Substitutions in a nanobody against a Chloroflexota DUF7878 protein

The target is a DUF7878 domain-containing protein from a Chloroflexota bacterium, possibly a single domain of it: MISIDFRDARIDGRRPTERHEVLLRIVARLVVTDDGTELFAESEFPIVELAQHLWRWLRVGAVNNSGFTYKSMESEQEDLLWFARESDGWSIGSADRKIAAGVRLEEIRTASERFVDRVSVEIPGSLGVPVRDVIVGS

The starting binder is a 113-residue nanobody, numbered sequentially rather than by an antibody scheme: QVQLQESGGGLVQPGGSLRLSCAASGTNVVILFAGWYRQAPGKERELVASIFLKLRTKYAESVEGRFTISRDNVKNTLYLQMNSLKPEDTAMYYCRDEDTDSWGQGTQVTVSS

The predicted pose of the binder on its target:
């Protein structure tokens, strides 16, 4: 079963004072596993921004069987994490690297929901609001 | 924009049960963070229950153990199961999509002998 997790979350630099800083400066080691086997890991990953992008996809994209792409607003790297629909399942990847193939959409949705919930609960609020409000808020 | 419509209110005796529904329509949008609120005459609107994704629910202390919030993603509908109703539960009940700050028009619940 696919899981999207993080480890060693921290603030990169000074405490955030603005919303965009909360999105970008809370970083962690992002980890994708299948039944506990590590398939992908990336350090310095902006997990709050990723959670916001996953929230938007869960709300609209997933229900319409649309793909997912995450591009950080601080990086010119394209597609730091993506989900793509293929003829016999879904794939998960990062940039040009395919991490997993033949995955069910339900597994990806469940992993994404758990990730968003975990970030929302475990990452301490800044700016006088919970991180959940940054993820959900427009 | 999401359009919300409550139903399922009515008159019920103390100790009875009702199930409120909130149907969401307008676009292919799933309600992932939502709540039920109520307002009795002369009082401020108060949160009764909320649900975040499928994973986290929160309840007002006065209804905990008696009310249950849930979602049906296929029907895109939010529910509030209300058991062991008391006269103090009498109010207009509203659903709210917390993501877009959209409200329904409300459904009246009256608990009376």
């Amino acid at each position: 079963m696919i899981s999207i997790d993080f480890r060693d979350a921290r603030i990169d630099g000074r405490r955030p004072t603005e919303r965009h800083e909360v999105l970008l400066r809370i970083v962690a080691r992002l980890v994708v596993t299948d039944d506990g086997t590590e398939l992908f890991a990336e350090s310095e990953f902006p997990i709050v921004e990723l959670a916001q992008h996953l929230w938007r996809w869960l709300r609209v994209g997933a229900v319409n069987n649309s793909g997912f792409t995450y591009k950080s607003m601080e990086s010119e790297q394209e597609d730091l994490l993506w989900f793509a629909r293929e003829s016999d399942g879904w794939s998960i990847g990062s940039a040009d690297r395919k991490i997993a193939a033949g995955v069910r959409l339900e597994e990806i949705r469940t992993a994404s929901e758990r990730f968003v919930d975990r970030v929302s609960v475990e990452i301490p609020g800044s700016l006088g609001v919970p991180v959940r409000d940054v993820i959900v808020g427009s | 924009q999401v359009q919300l419509q409550e139903s399922g209110g009515g008159l019920v005796q103390p100790g009875g049960s009702l199930r409120l529904s909130c149907a969401a329509s307008g676009t292919n949008v799933v309600i992932l963070f939502a709540g039920w609120y109520r307002q009795a005459p002369g009082k401020e609107r108060e949160l009764v229950a909320s649900i975040f994704l499928k994973l986290r629910t929160k309840y007002a202390e006065s209804v905990e153990g008696r009310f249950t919030i849930s979602r049906d993603n296929v029907k895109n509908t939010l529910y509030l199961q209300m058991n062991s109703l008391k006269p103090e539960d009498t109010a207009m009940y509203y659903c709210r999509d917390e993501d877009t700050d959209s409200w329904g028009q409300g459904t009246q619940v009256t608990v009376s002998s």

The site lies on target helices. It mixes nonpolar side chains, including W55, L58, V63, V116 and V136, with charged ones, including R59, E113, D117 and R132. Each effect reported here rests on a model's assessment of a predicted interface, so structures and outcomes alike are computed, not measured. All substitutions are in the binder, and each mutant is built on and compared with the current lead, initially the starting design.

Q: What do V30A and F33N do in CDR1, where V30 hydrogen-bonds to target R59 and touches V63, and F33 rests against target W55, R132 and V136?

A: The mutant is far less likely to bind, by the model, and has no reliable pose. Both substitutions remove nonpolar surface, but their effects cannot be separated.

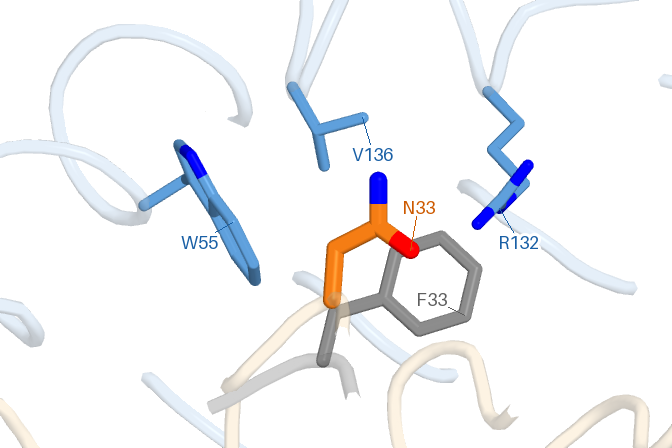
F33N beside target W55, R132 and V136, with the old side chain gray, the new one orange and target residues blue. These views use one predicted model apiece and draw its polar contacts as dashes; the text goes by what most predictions agree on, which may be fewer bonds.

Q: What if CDR1's N28, which hydrogen-bonds to target N64, is replaced through N28L?

A: Predicted binding is about the same, so the lead stays. Leucine only grazes target R59, V63 and N64, while binder F52 picks up target V116 and binder L55 reaches target R114. The hydrogen bond seems dispensable, or offset by these gains.

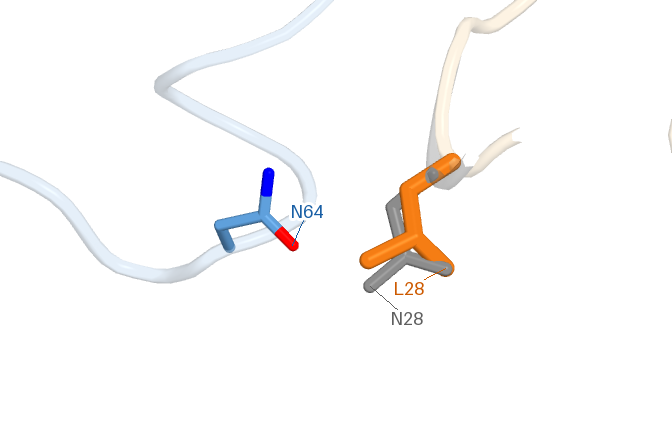
N28L beside target N64.

Q: How does V30Y fare with L53V, given that V30 meets target R59 and V63, and CDR2's L53 lies against target W55, E113, V116 and D117?

A: This is a much poorer predicted binder, with no dependable placement. Tyrosine may crowd its position, valine may fall short of its partners, or both.

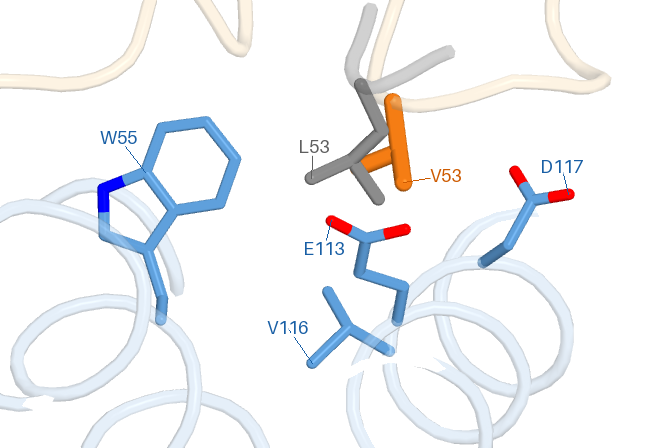
L53V beside target W55, E113, V116 and D117.

Q: What happens when F33M replaces the ring that contacts target W55, R132 and V136?

A: The mutant underperforms in silico and cannot be placed with confidence. Methionine is nonpolar but flexible, and in this background it may support the interface less well than a rigid ring.

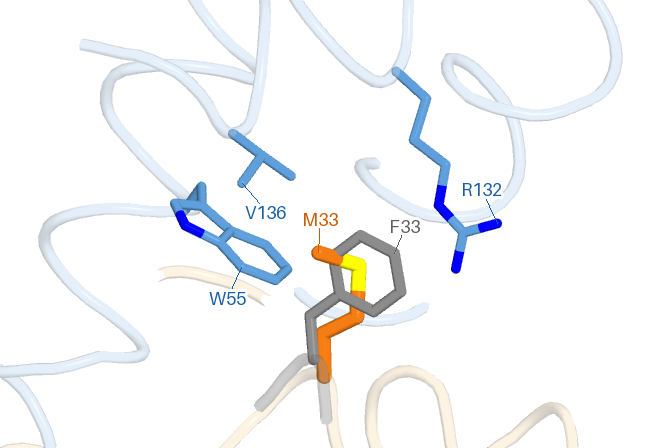
F33M beside target W55, R132 and V136.

Q: What about F33V, at that same contact, together with T100N, at a CDR3 residue that only brushes target R59?

A: The mutant is predicted to bind far more weakly, and its pose is uncertain. Lost packing at position 33 is a plausible cause, though T100N may contribute.

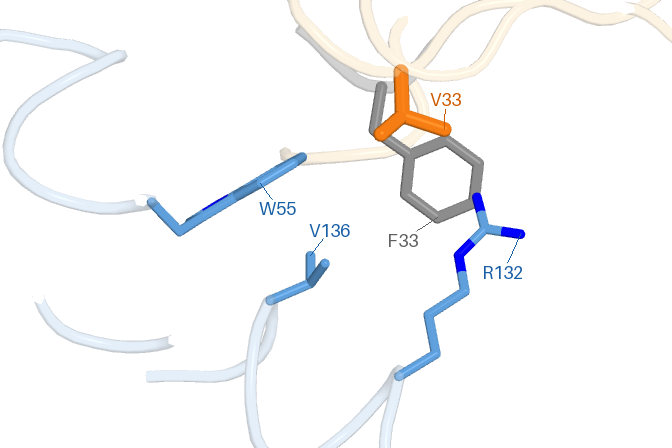
F33V beside target W55, R132 and V136.

Q: What does R56T do in CDR2, where arginine forms a salt bridge with target D117 and touches V121?

A: The prediction hardly moves, and the lead is unchanged. Threonine hydrogen-bonds to target D117, and binder F52 gains contact with target V116. The salt bridge appears replaceable.

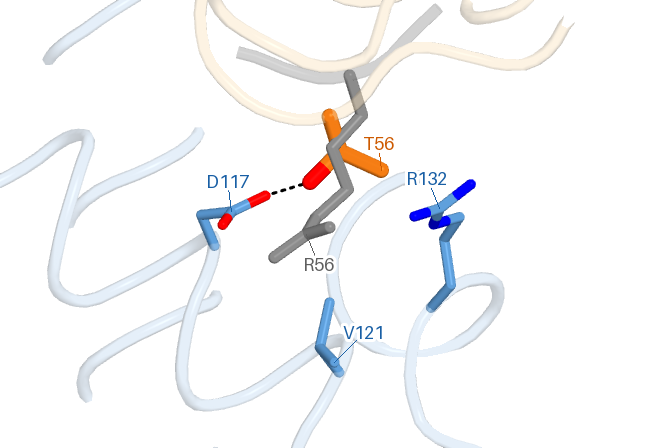
R56T beside target D117, V121 and R132.

Q: And L55Q, at a CDR2 leucine that lies against target D117?

A: This is a better predicted binder and becomes the current lead. Glutamine makes no persistent target contact, so no new bond explains the gain. A polar side chain may simply suit this charged edge better.

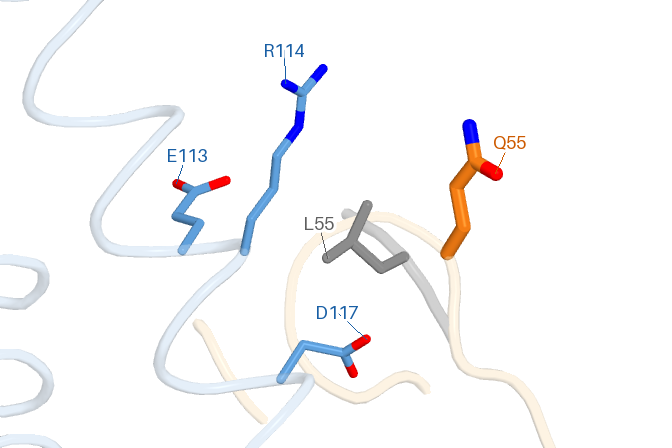
L55Q beside target E113, R114 and D117.

Q: What follows from V30N and F52Y, where V30 meets target R59 and V63, and CDR2's F52 sits against target W55, S120 and R132?

A: The mutant is predicted to bind more tightly, and both substitutions join the lead. N30 keeps the backbone-to-backbone hydrogen bond with target R59 and rests against R59 and V63. Y52 keeps the ring's contacts and adds a hydrogen bond to target S120. That bond could help, but neither substitution is tested alone.

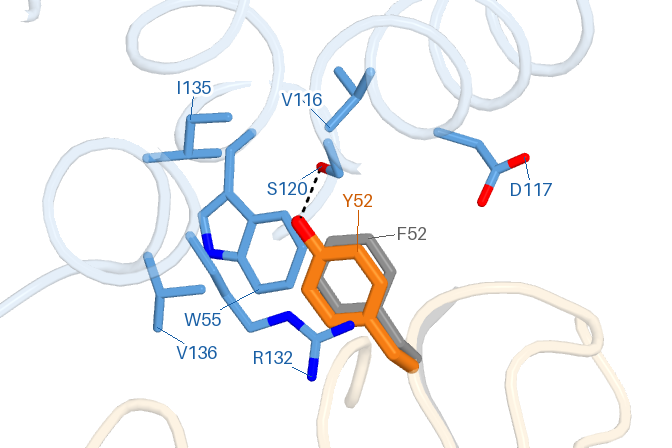
F52Y beside target W55, V116, D117, S120, R132, I135 and V136.

Q: How does L53I fare, with the leucine now touching target W55, V116 and D117?

A: It is less likely to bind, by the model. Isoleucine keeps those partners and adds target E113, so the contacts do not explain the decline. Branching nearer the backbone may fit less comfortably.

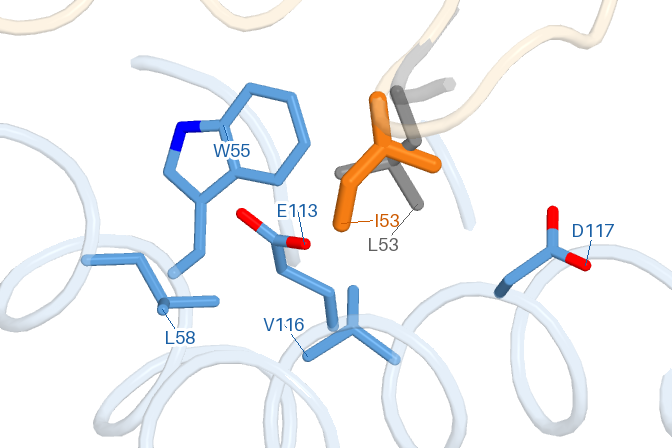
L53I beside target W55, L58, E113, V116 and D117.

Q: What if Y52F removes the hydroxyl that bonds to target S120, while D97N neutralizes a CDR3 residue salt-bridged to target R59?

A: The mutant underperforms badly in silico, with no trustworthy pose. Earlier leads have F52 and do adopt a pose, which casts suspicion on the lost charge without proving it responsible.

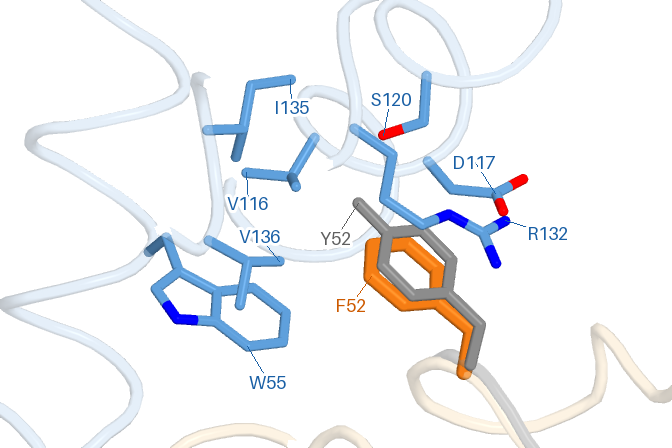
Y52F beside target W55, V116, D117, S120, R132, I135 and V136.

Q: What is the effect of L32F, at a CDR1 leucine nestled against target W55, L58 and R59?

A: Predicted binding is much weaker. Phenylalanine touches the same residues, and binder N30 even gains hydrogen bonds involving target L58 and R59. The contacts alone do not explain this, but the ring may be too bulky for the space.

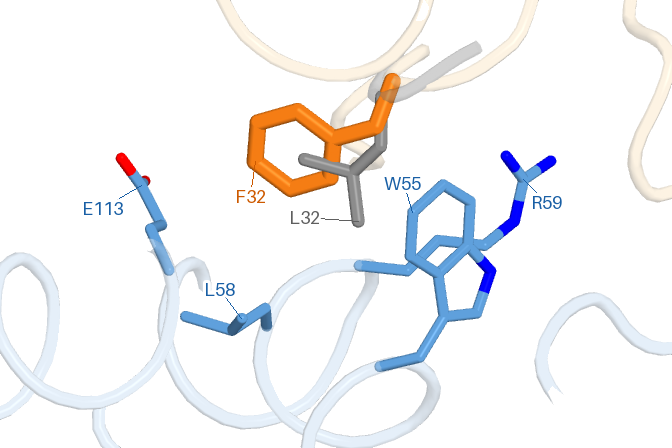
L32F beside target W55, L58, R59 and E113.

Q: How do L32F, Y52F and L53Y act together, replacing three residues that touch target W55, one of which also bonds to target S120?

A: The result is a far poorer predicted binder with no settled pose. L32F is costly by itself, so little can be inferred about the other two.

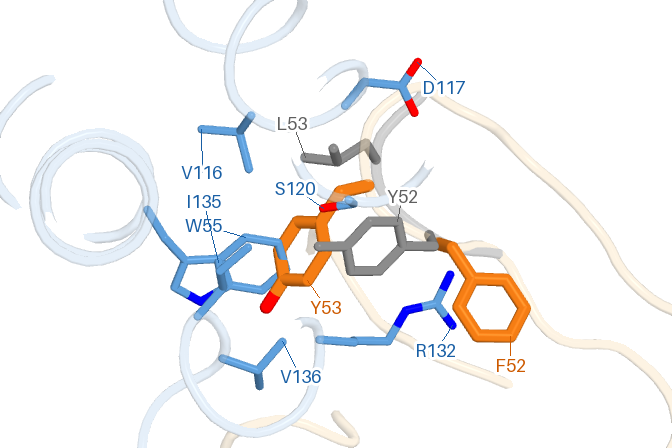
L53Y and Y52F laid onto the earlier design's pose, beside target W55, V116, D117, S120, R132, I135 and V136.

Q: What about Y52F, R56H and D97V, at residues that bond to target S120, D117 and R59, respectively?

A: By the model, this mutant is much less likely to bind, and its placement is unreliable. It again combines loss of the Y52 hydroxyl with loss of the D97 charge, so the cause remains ambiguous.

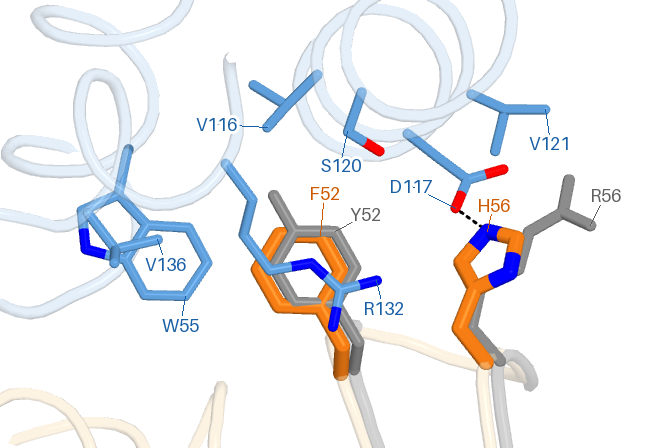
Y52F and R56H beside target W55, V116, D117, S120, V121, R132 and V136.

Q: What happens when L32R puts a charge where leucine meets target W55, L58 and R59?

A: The mutant is predicted to bind far more weakly, and no convincing pose emerges. Like phenylalanine, arginine may be too large, and it would also bring positive charge close to target R59.

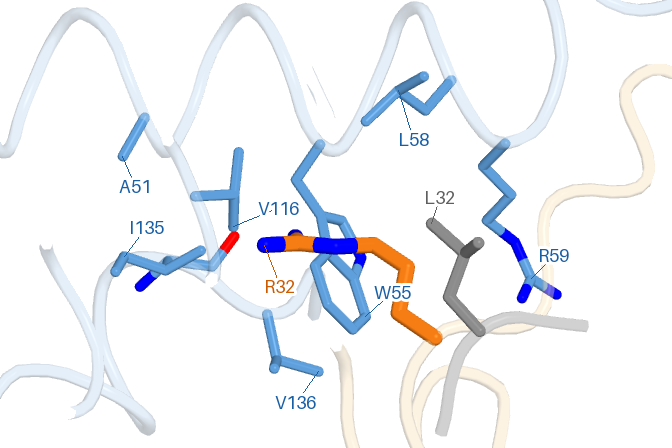
L32R laid onto the earlier design's pose, beside target A51, W55, L58, R59, V116, I135 and V136.

Q: What does L53V do by itself to the contact with target W55, V116 and D117?

A: It underperforms by a wide margin in silico and has no reliable pose. Valine branches like isoleucine but is smaller, suggesting that both leucine's shape and its reach matter.

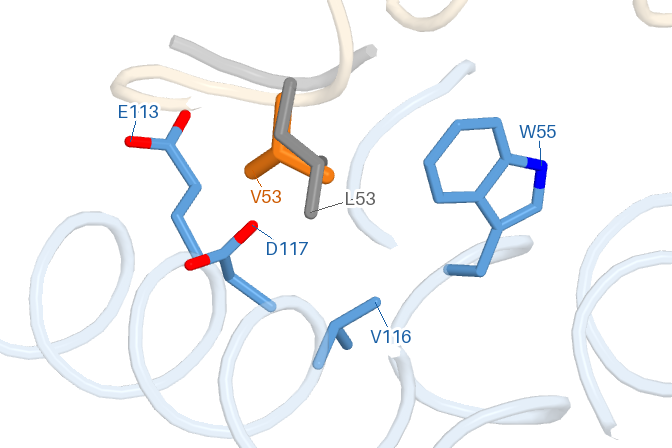
L53V beside target W55, E113, V116 and D117.

Q: How does L53F, at that same contact, combine with D99G, at a CDR3 aspartate that salt-bridges target R59 and hydrogen-bonds to W55, G137 and S138?

A: This is a much poorer predicted binder, with an uncertain pose. The ring may overfill position 53, and glycine has no side chain to pair with target R59. Either could account for the loss.

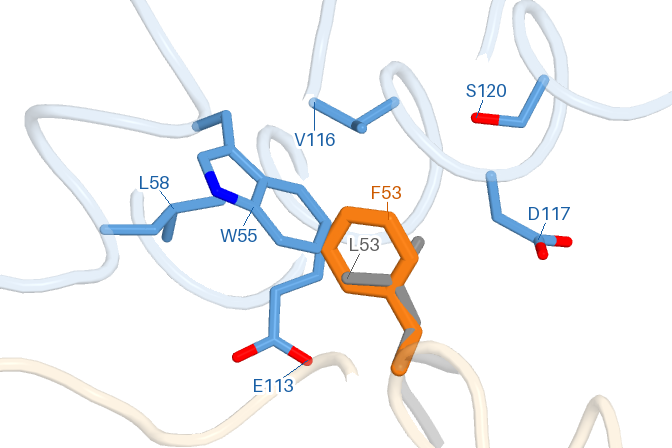
L53F laid onto the earlier design's pose, beside target W55, L58, E113, V116, D117 and S120.

Q: What comes of L32F, Y52S and T100L, where L32 and Y52 flank target W55 and T100 skims target R59 and S138?

A: Predicted binding is far weaker, and the model finds no dependable arrangement. L32F could suffice to explain this, though losing the ring at position 52 may add to it.

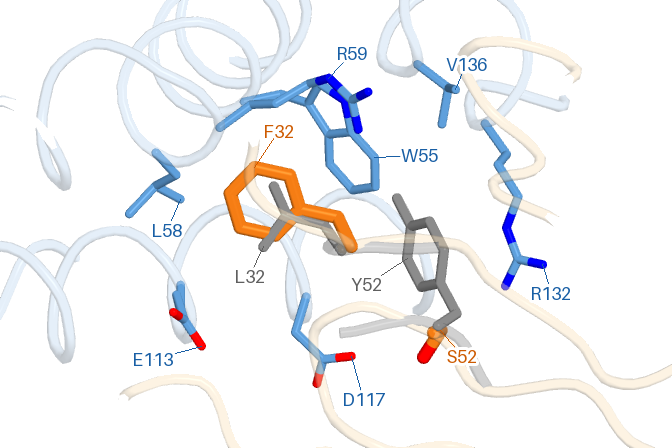
Y52S and L32F laid onto the earlier design's pose, beside target W55, L58, R59, E113, D117, R132 and V136.

Q: What about F33M, R56T and D99E, where F33 touches target W55, R132 and V136, R56 pairs with target D117, and D99 bonds to target W55, R59, G137 and S138?

A: The mutant outperforms the current lead in silico and replaces it. M33 keeps target W55 and V136, while T56 has no lasting contact. E99 retains the bonds to target W55 and R59, gives up G137 and S138, and reaches V136. Binder N73 gains a backbone hydrogen bond with target R109. Since F33M alone is unfavorable in the starting design, its effect may depend on its neighbors. Glutamate's extra length could help, but no single substitution can take the credit.

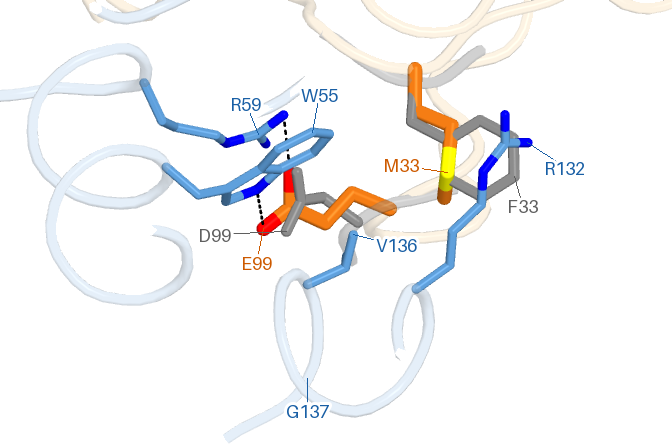
D99E and F33M beside target W55, R59, R132, V136 and G137.

This mutant is the best overall, a far better predicted binder than the start, with a confidently modelled interface. It carries V30N, F33M, F52Y, L55Q, R56T and D99E: QVQLQESGGGLVQPGGSLRLSCAASGTNVNILMAGWYRQAPGKERELVASIYLKQTTKYAESVEGRFTISRDNVKNTLYLQMNSLKPEDTAMYYCRDEETDSWGQGTQVTVSS

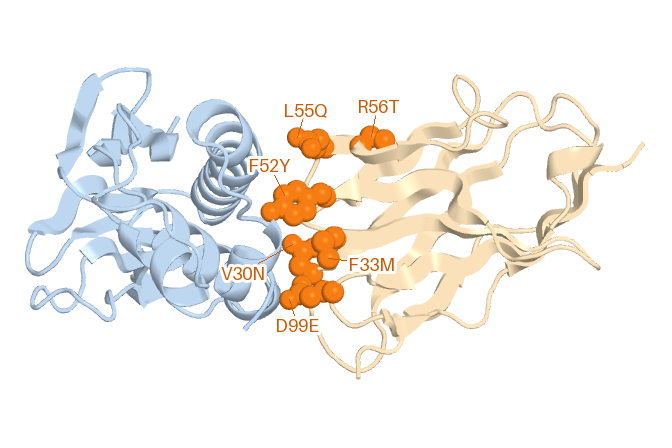
The whole final complex, with the target pale blue, the binder pale orange and side chains that differ from the start as orange spheres.

The predictions favor a binder that surrounds target W55 with closely fitted side chains: leucine at 32 and 53, a sizeable nonpolar residue at 33, and an aromatic ring at 52, where tyrosine can also bond to target S120. Every lead keeps acidic residues at 97 and 99 to pair with target R59, and a backbone hydrogen bond to it from position 30. In the final model, framework residues R71, N73 and V74 extend the interface to target E113, R109 and E106.

Binder positions 28 and 56 appear tolerant, and 55 favors glutamine over leucine. The predictions argue against bulk or positive charge at 32 and against valine or isoleucine at 53. Small residues at 33 and loss of either acid also look risky, although those changes are only tried in combination.